Changes to a minibinder against a DUF2911 domain-containing protein

The target was a DUF2911 domain-containing protein from a Cytophagales bacterium.

Target sequence: MHRTFTATLLLCLITLSAFAQEPLKPKQSPLDMRTYKFEDGTYMKVIYSRPHKRGREVFGELVPYDKIWRTGANQATELTITGPVWFGEQALAAGTYTVFSIPQKDQWTLILNGDLGQWGAFNYAQDQDVLRVTVPVVNTPESWEPFTIDFEQFENHVDMVLIWDRTKVAVSISQQEQ

Starting binder sequence: NKLLEVMRRILKRFGVKGTDKLTLKDLFDPADLDAETVIEAIVDIAQHQGKKVTRSSITDEEKEELKRAVDEYLAKQ

A model of the two together, with the target as the first chain:
Amino acid sequence: MHRTFTATLLLCLITLSAFAQEPLKPKQSPLDMRTYKFEDGTYMKVIYSRPHKRGREVFGELVPYDKIWRTGANQATELTITGPVWFGEQALAAGTYTVFSIPQKDQWTLILNGDLGQWGAFNYAQDQDVLRVTVPVVNTPESWEPFTIDFEQFENHVDMVLIWDRTKVAVSISQQEQ
Amino acid sequence: NKLLEVMRRILKRFGVKGTDKLTLKDLFDPADLDAETVIEAIVDIAQHQGKKVTRSSITDEEKEELKRAVDEYLAKQ
Repeated sequence: MHRTFTATLLLCLITLSAFAQEPLKPKQSPLDMRTYKFEDGTYMKVIYSRPHKRGREVFGELVPYDKIWRTGANQATELTITGPVWFGEQALAAGTYTVFSIPQKDQWTLILNGDLGQWGAFNYAQDQDVLRVTVPVVNTPESWEPFTIDFEQFENHVDMVLIWDRTKVAVSISQQEQ
Repeated sequence: NKLLEVMRRILKRFGVKGTDKLTLKDLFDPADLDAETVIEAIVDIAQHQGKKVTRSSITDEEKEELKRAVDEYLAKQ
């Protein structure tokens, strides 16, 4: 019942407990976005939730080896690319893709999947994969507290790097010739 | 695990498939776990399977049950 006008105030409030969500709180794995733009204007954007280590063992414990992972926290990571690229050595059309991964101790399989808007990997379906690429693990000298995805520029390509704790993987991305 | 049981019951009531394979580690970072995040996950998972549900499809009793279950889970961690 929405009798808000009168009684004023009286208490329309009571029935209007139109059940509002709980008060907003800062997320412990906040959203982050990183971008890269090639000289021809092709643009890449990755959006993900950034978990933090918080004294935990990450790969092999918090994130098991050999199991599909949403490549972040909460919602699965998504990558948008506005023109065709080489993703590793494979052709990839412009589009938005969910980024899953399967971590292993010495390598990861990175997976681009066409099914968007997923929570974790609960609804992951392999038949929606667009490509898979295997990339080697490199250990970093320092531990990285937040899971980090970024773009690292080189002379003839850019790497999309994924770093957490002392684990780093990278996939090279380059423009396709037109 | 009470939280997992409550989540499965709600998801099954929505008609979601695959709930027997649900695990908390696959869905959440424990550091981010609160009742609001669990509600978001339930709605998102169900909508992704084409179910016509929203946050209001979860009853107030179920929301309170989730809140208690999350508090109990975190207290044991």

Every structure and outcome described here comes from a prediction, not an experiment.

The first variant made the change Glu36Asp in the binder's second helix, where the glutamate had grazed the target's Glu22. The model predicted essentially unaltered binding. The aspartate sat near the like charge of Glu22, so shortening the acid apparently offered little, and the starting design was retained.

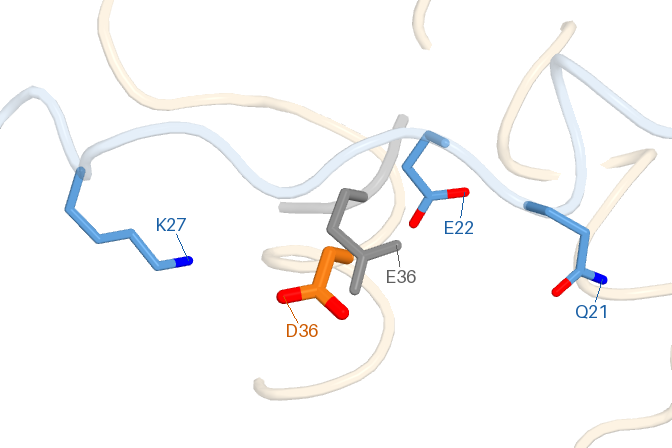
Glu36Asp near the target's Gln21, Glu22 and Lys27, with the old side chain gray, the new one orange and target residues blue. Only one of the repeated predictions is pictured each time, with dashes for its possible hydrogen bonds; the description keeps to bonds found in a majority of the models.

Next came Gly18Asn and Leu27Asp in the binder's loop, with Ile45Leu in helix 2. Gly18 had brushed the target's Phe122, Ile45 had packed against it, and Leu27 had lain on the target's Trp119, hydrogen-bonding to it through the backbone. In the prediction, the set seemed to help binding, and all three were carried forward.

Asn18 still only brushed Phe122. Asp27 kept the backbone bond but now rested on Phe122, while Leu45 reached both aromatic rings. The binder's Asp44 and His48 gained hydrogen bonds to the target's Gln75 and Asn123, respectively, though some loop contacts were lost. A better fit around the rings is plausible, but no single change can take the credit.

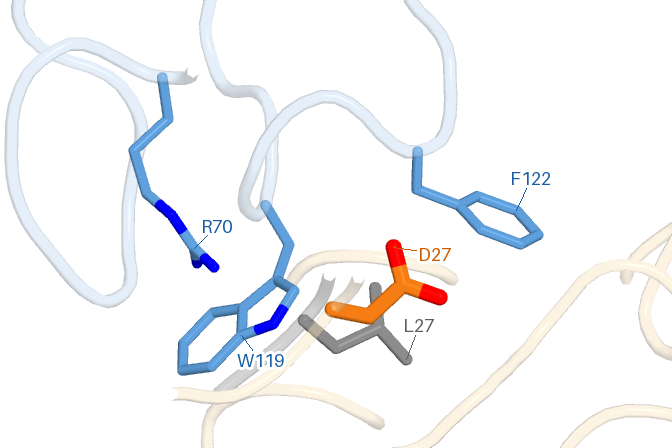
Leu27Asp with the target's Arg70, Trp119 and Phe122.

Thr19Ala altered a binder loop residue with no lasting target contact. With it introduced, the computed verdict was improved binding, and this became the best design so far. Alanine made no steady contact either, so the contacts do not explain the gain.

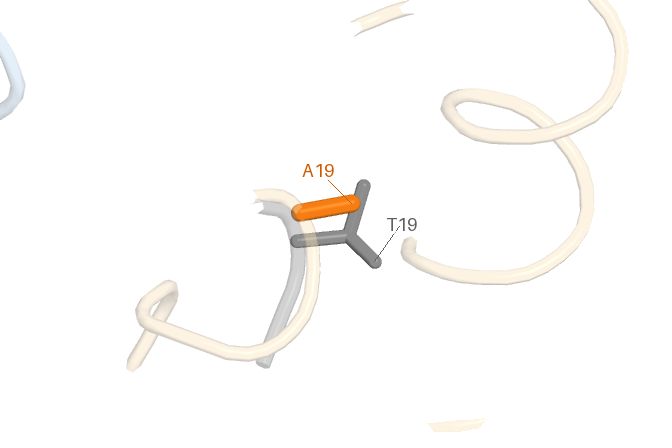
Thr19Ala, with no target residue close enough to draw.

Lys21Val, Phe28Met and Ala31Tyr all fell in the binder's loop. Lys21 had packed on the target's Phe122 and Phe28 on Trp119, while Ala31 had skimmed Gln28, Arg54 and Arg56. We would expect much weaker binding than for the best design so far. Tyr31 lay against both arginines and Met28 still met Trp119, but Val21 hardly reached Phe122. Poorer cover of the aromatic pair may have outweighed the added contact.

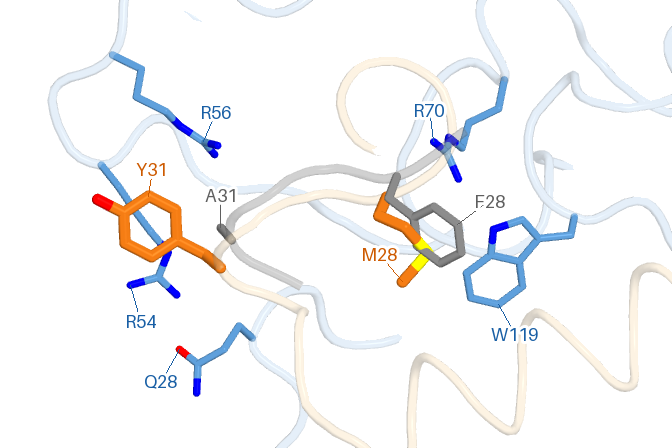
Ala31Tyr and Phe28Met with the target's Gln28, Arg54, Arg56, Arg70 and Trp119.

Lys67Asn replaced a lysine in the binder's third helix that had leaned on the target's Glu22. Predicted binding stayed about the same. Asparagine kept that contact and hydrogen-bonded to Glu22, suggesting that either polar side chain served here. The lysine stayed.

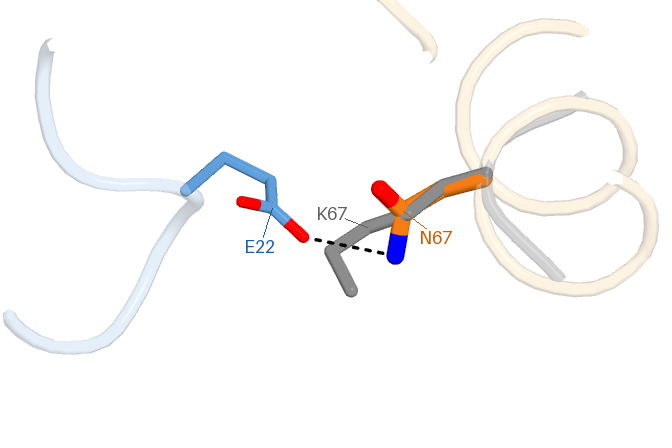
Lys67Asn beside the target's Glu22.

Another variant combined Asp27Asn, Asp29Glu and Lys67Asn. The binder's Asp27 had touched the target's Phe122 and made backbone hydrogen bonds to Arg70 and Trp119, Asp29 had formed a salt bridge with Arg56, and Lys67 had met Glu22. The combination seemed to hurt binding in the model.

Glu29 kept the salt bridge and added contacts, but Asn27 lost Arg70, Asn67 left the target, and the helix 2 bonds to Gln75 and Asn123 disappeared. Since Lys67Asn alone had mattered little, the loop changes were the likelier cause, perhaps by shifting how the binder sat.

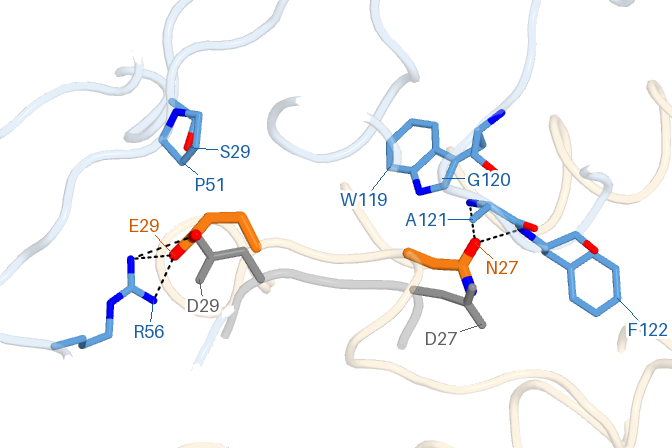
Asp29Glu and Asp27Asn with the target's Ser29, Pro51, Arg56 and Trp119 through Phe122.

Leu22Tyr, Thr37Ser and Glu40Ala changed binder residues that had, respectively, packed on the target's Phe122, packed on Trp119 and paired with Lys27. The predicted verdict was a large impairment. Tyr22 still met Phe122, but Ser37 and Ala40 only grazed Trp119, and the salt bridge was gone. Removing both a methyl group beside the ring and a charge pair could account for this.

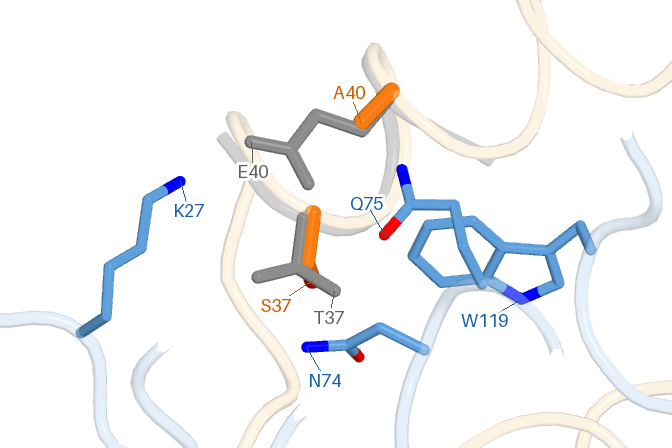
Glu40Ala and Thr37Ser with the target's Lys27, Asn74, Gln75 and Trp119.

Leu22Tyr was also tried with Asp44Leu and His48Val. The binder's Leu22 had rested on the target's Phe122, Asp44 had touched Trp119 and hydrogen-bonded to Gln75, and His48 had touched Gln118 and bonded to Asp115 and Asn123. Expected binding fell far below that of the best design so far. The model could not place this variant reliably, so there were no new contacts to read. Leucine and valine side chains cannot hydrogen-bond, which probably suited this polar patch badly.

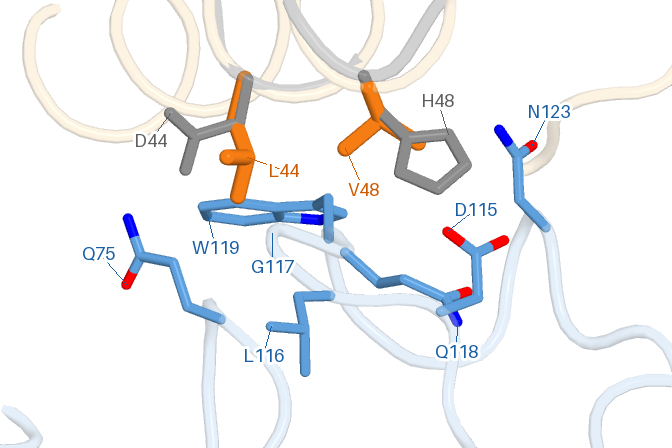
His48Val and Asp44Leu laid onto the earlier design's pose, with the target's Gln75, Asp115 through Trp119, and Asn123.

Thr37Leu, on its own, enlarged a helix 2 residue that had sat against the target's Trp119. The model returned greatly impaired binding. Leucine still packed on the ring, but the binder's His48 lost its packing against the target's Asp115. The larger side chain may have nudged the helix out of position, although the contacts changed little for so large an effect.

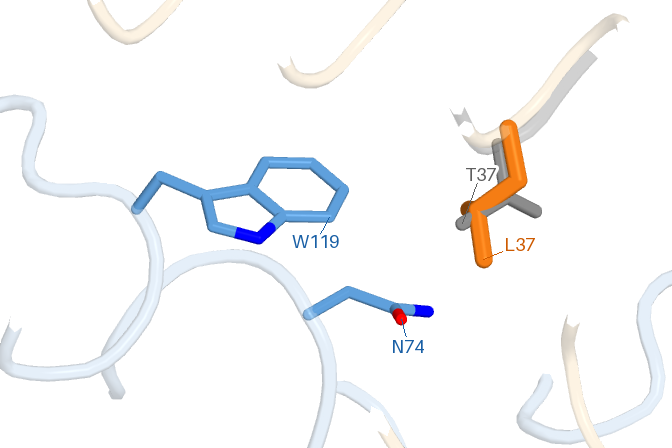
Thr37Leu with the target's Asn74 and Trp119.

Asp26Leu replaced a binder loop acid that had formed a salt bridge with the target's Lys67. This seemed to hurt predicted binding. Leucine packed on the target's Pro64 and made a backbone hydrogen bond to Arg70, but these apparently did not repay the lost charge pair.

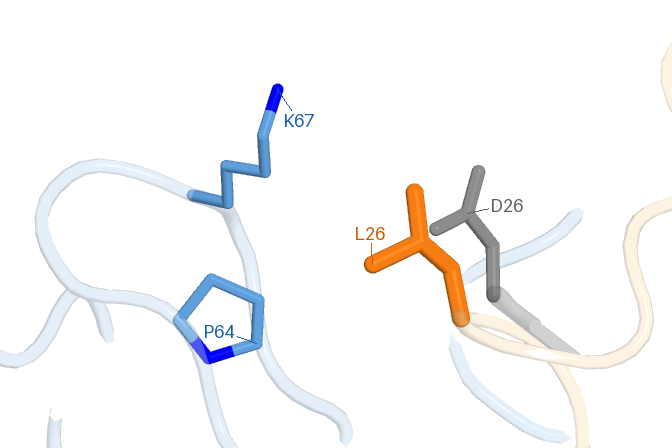
Asp26Leu with the target's Pro64 and Lys67.

Phe28Leu, Asp29Asn and Glu40Arg came together. The binder's Phe28 had lain on the target's Trp119, while Asp29 and Glu40 had paired with Arg56 and Lys27. With these introduced, the computed verdict was severe impairment. Leu28 stayed on the ring, but Asn29 traded its salt bridge for a hydrogen bond to the target's Ser29, and Arg40 put a positive charge beside Lys27. Poorer charge matching was the likely problem.

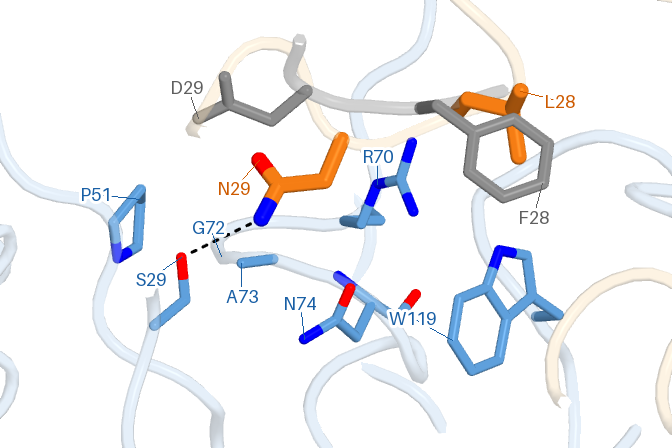
Asp29Asn and Phe28Leu with the target's Ser29, Pro51, Arg70, Gly72 through Asn74, and Trp119.

Glu40Ala, Asp44Asn and Leu45Phe all lay along the binder's helix 2. Glu40 had paired with the target's Lys27, Asp44 had contacted Gln75 and Trp119, and Leu45 had touched Trp119 and Phe122. We would expect weaker binding than for the best design so far. Phe45 met both rings, and Asn44 bonded to the backbone of Gly117 and Trp119 instead of Gln75. Ala40 made no steady contact, and the missing salt bridge may have outweighed the new bonds.

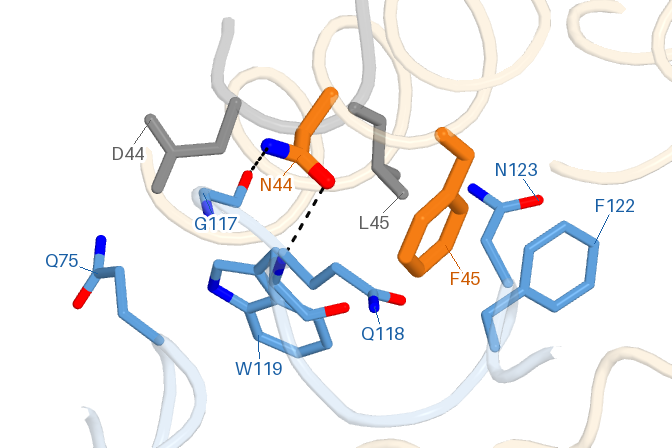
Asp44Asn and Leu45Phe with the target's Gln75, Gly117 through Trp119, Phe122 and Asn123.

In another variant, Asp27Asn joined Asp32Glu and Ala41Asn. The binder's Asp27 had contacted the target's Arg70, Trp119 and Phe122, Asp32 had hydrogen-bonded to the side chain and backbone of Ser29, and Ala41 had sat against Trp119. Modelled binding was heavily impaired, and no trustworthy placement emerged. A longer acid may have overshot Ser29, or asparagine may have crowded the tryptophan, but these effects could not be separated.

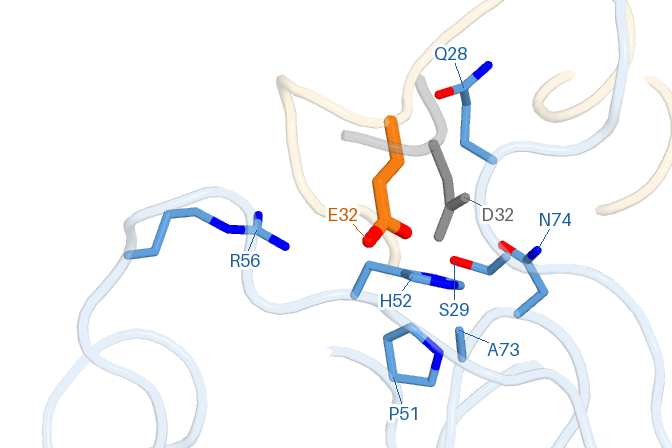
Asp32Glu laid onto the earlier design's pose, with the target's Gln28, Ser29, Pro51, His52, Arg56, Ala73 and Asn74.

Ala41Gly, Asp44Ala and Ala69Gly each trimmed a binder side chain. Ala41 and Asp44 had packed on the target's Trp119, Asp44 also bonding to Gln75, while Ala69 in helix 3 had no steady contact. The trimming seemed to hurt binding in the prediction. Gly41 scarcely reached the ring, and Ala44 kept its packing but lost the hydrogen bond. Glycine also tends to destabilize helices, which may have contributed.

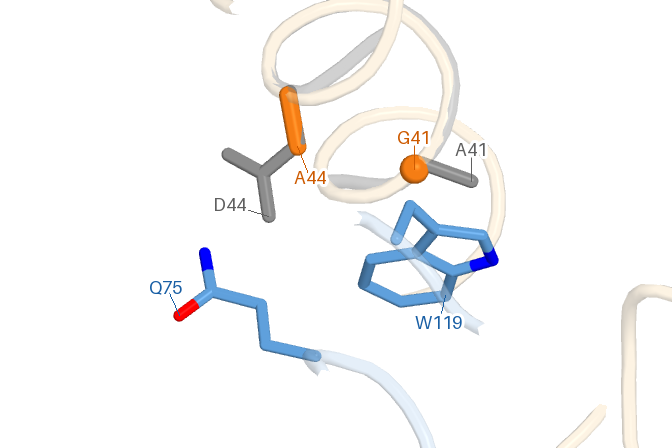
Asp44Ala and Ala41Gly with the target's Gln75 and Trp119.

Ala31Pro changed the binder loop residue that had lightly touched the target's Gln28, Arg54 and Arg56. The predicted verdict was impairment. Proline packed against both arginines, so lost contact was not the explanation. Its ring may have constrained the loop unfavorably.

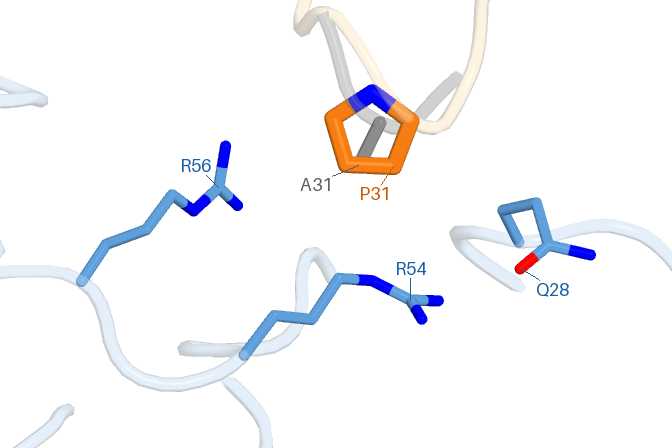
Ala31Pro with the target's Gln28, Arg54 and Arg56.

Asp29Leu, made alone, replaced the binder acid paired with the target's Arg56. We would expect far weaker binding than for the best design so far, and the model found no dependable binding arrangement. Leucine cannot balance arginine's charge, so this pointed to the salt bridge as an anchor.

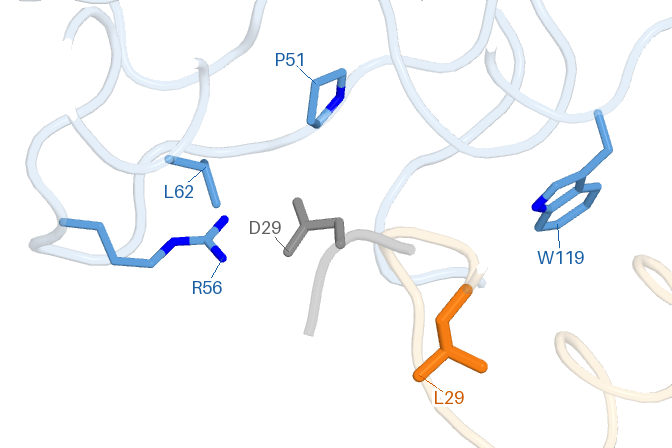
Asp29Leu laid onto the earlier design's pose, with the target's Pro51, Arg56, Leu62 and Trp119.

Arg8Lys was combined with Ala31Asp and Glu40Gln. The binder's Arg8, in helix 1, had no steady contact, Ala31 had skimmed the target's Gln28, Arg54 and Arg56, and Glu40 had paired with Lys27. The model gave sharply impaired binding. Lys8 stayed off the interface, and Asp31 formed salt bridges with both arginines, but Gln40 lost Lys27. That loss, or a poor tolerance for anything larger at position 31, may have outweighed the new bridges.

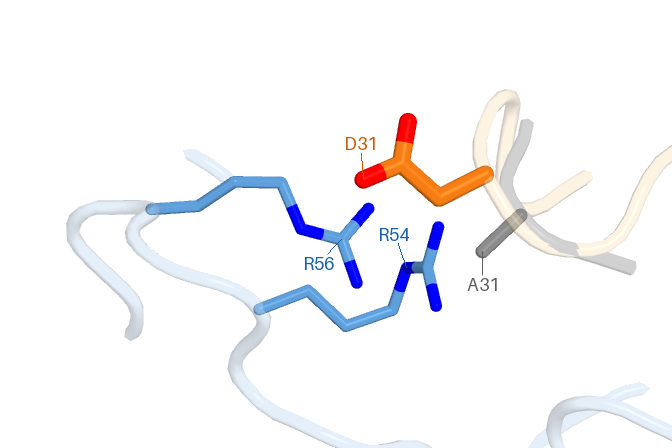
Ala31Asp with the target's Arg54 and Arg56.

The best design overall carried Gly18Asn, Thr19Ala, Leu27Asp and Ile45Leu. It was predicted to bind far better than the start, with a confidently modelled interface.

Final binder sequence: NKLLEVMRRILKRFGVKNADKLTLKDDFDPADLDAETVIEAIVDLAQHQGKKVTRSSITDEEKEELKRAVDEYLAKQ

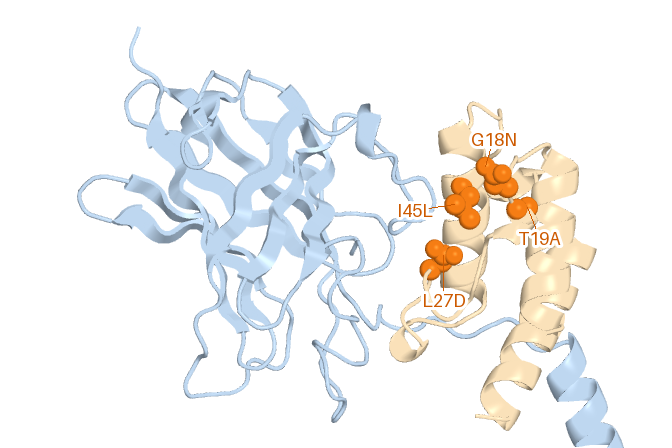
The whole final complex, with the target pale blue, the binder pale orange and side chains that differ from the start as orange spheres.

The predictions favored a binder that enclosed the target's Trp119 and Phe122. The binder's Phe28, small Thr37 and Ala41 lay against the tryptophan, Lys21, Leu22 and Asp27 met the phenylalanine, and Leu45 spanned both. Around them, the model preferred acids facing the target's basic residues: Asp29 for Arg56, Asp26 for Lys67 and Glu40 for Lys27. The cases for Asp29 and Asp26 rested on single changes, whereas Glu40 was only replaced alongside other residues. Hydrogen bonds from the binder's Asp32 to Ser29, Asp44 to Gln75, and His48 to Asp115 and Asn123 completed the interface, and the predictions favored keeping those side chains.

They argued against hydrophobic replacements for these acids and polar residues, extra bulk at binder position 37, and enlarging Ala31. Every replacement tried at position 31 added contact with the target's arginines, yet each belonged to a variant with weaker predicted binding, so more contact alone was a poor guide.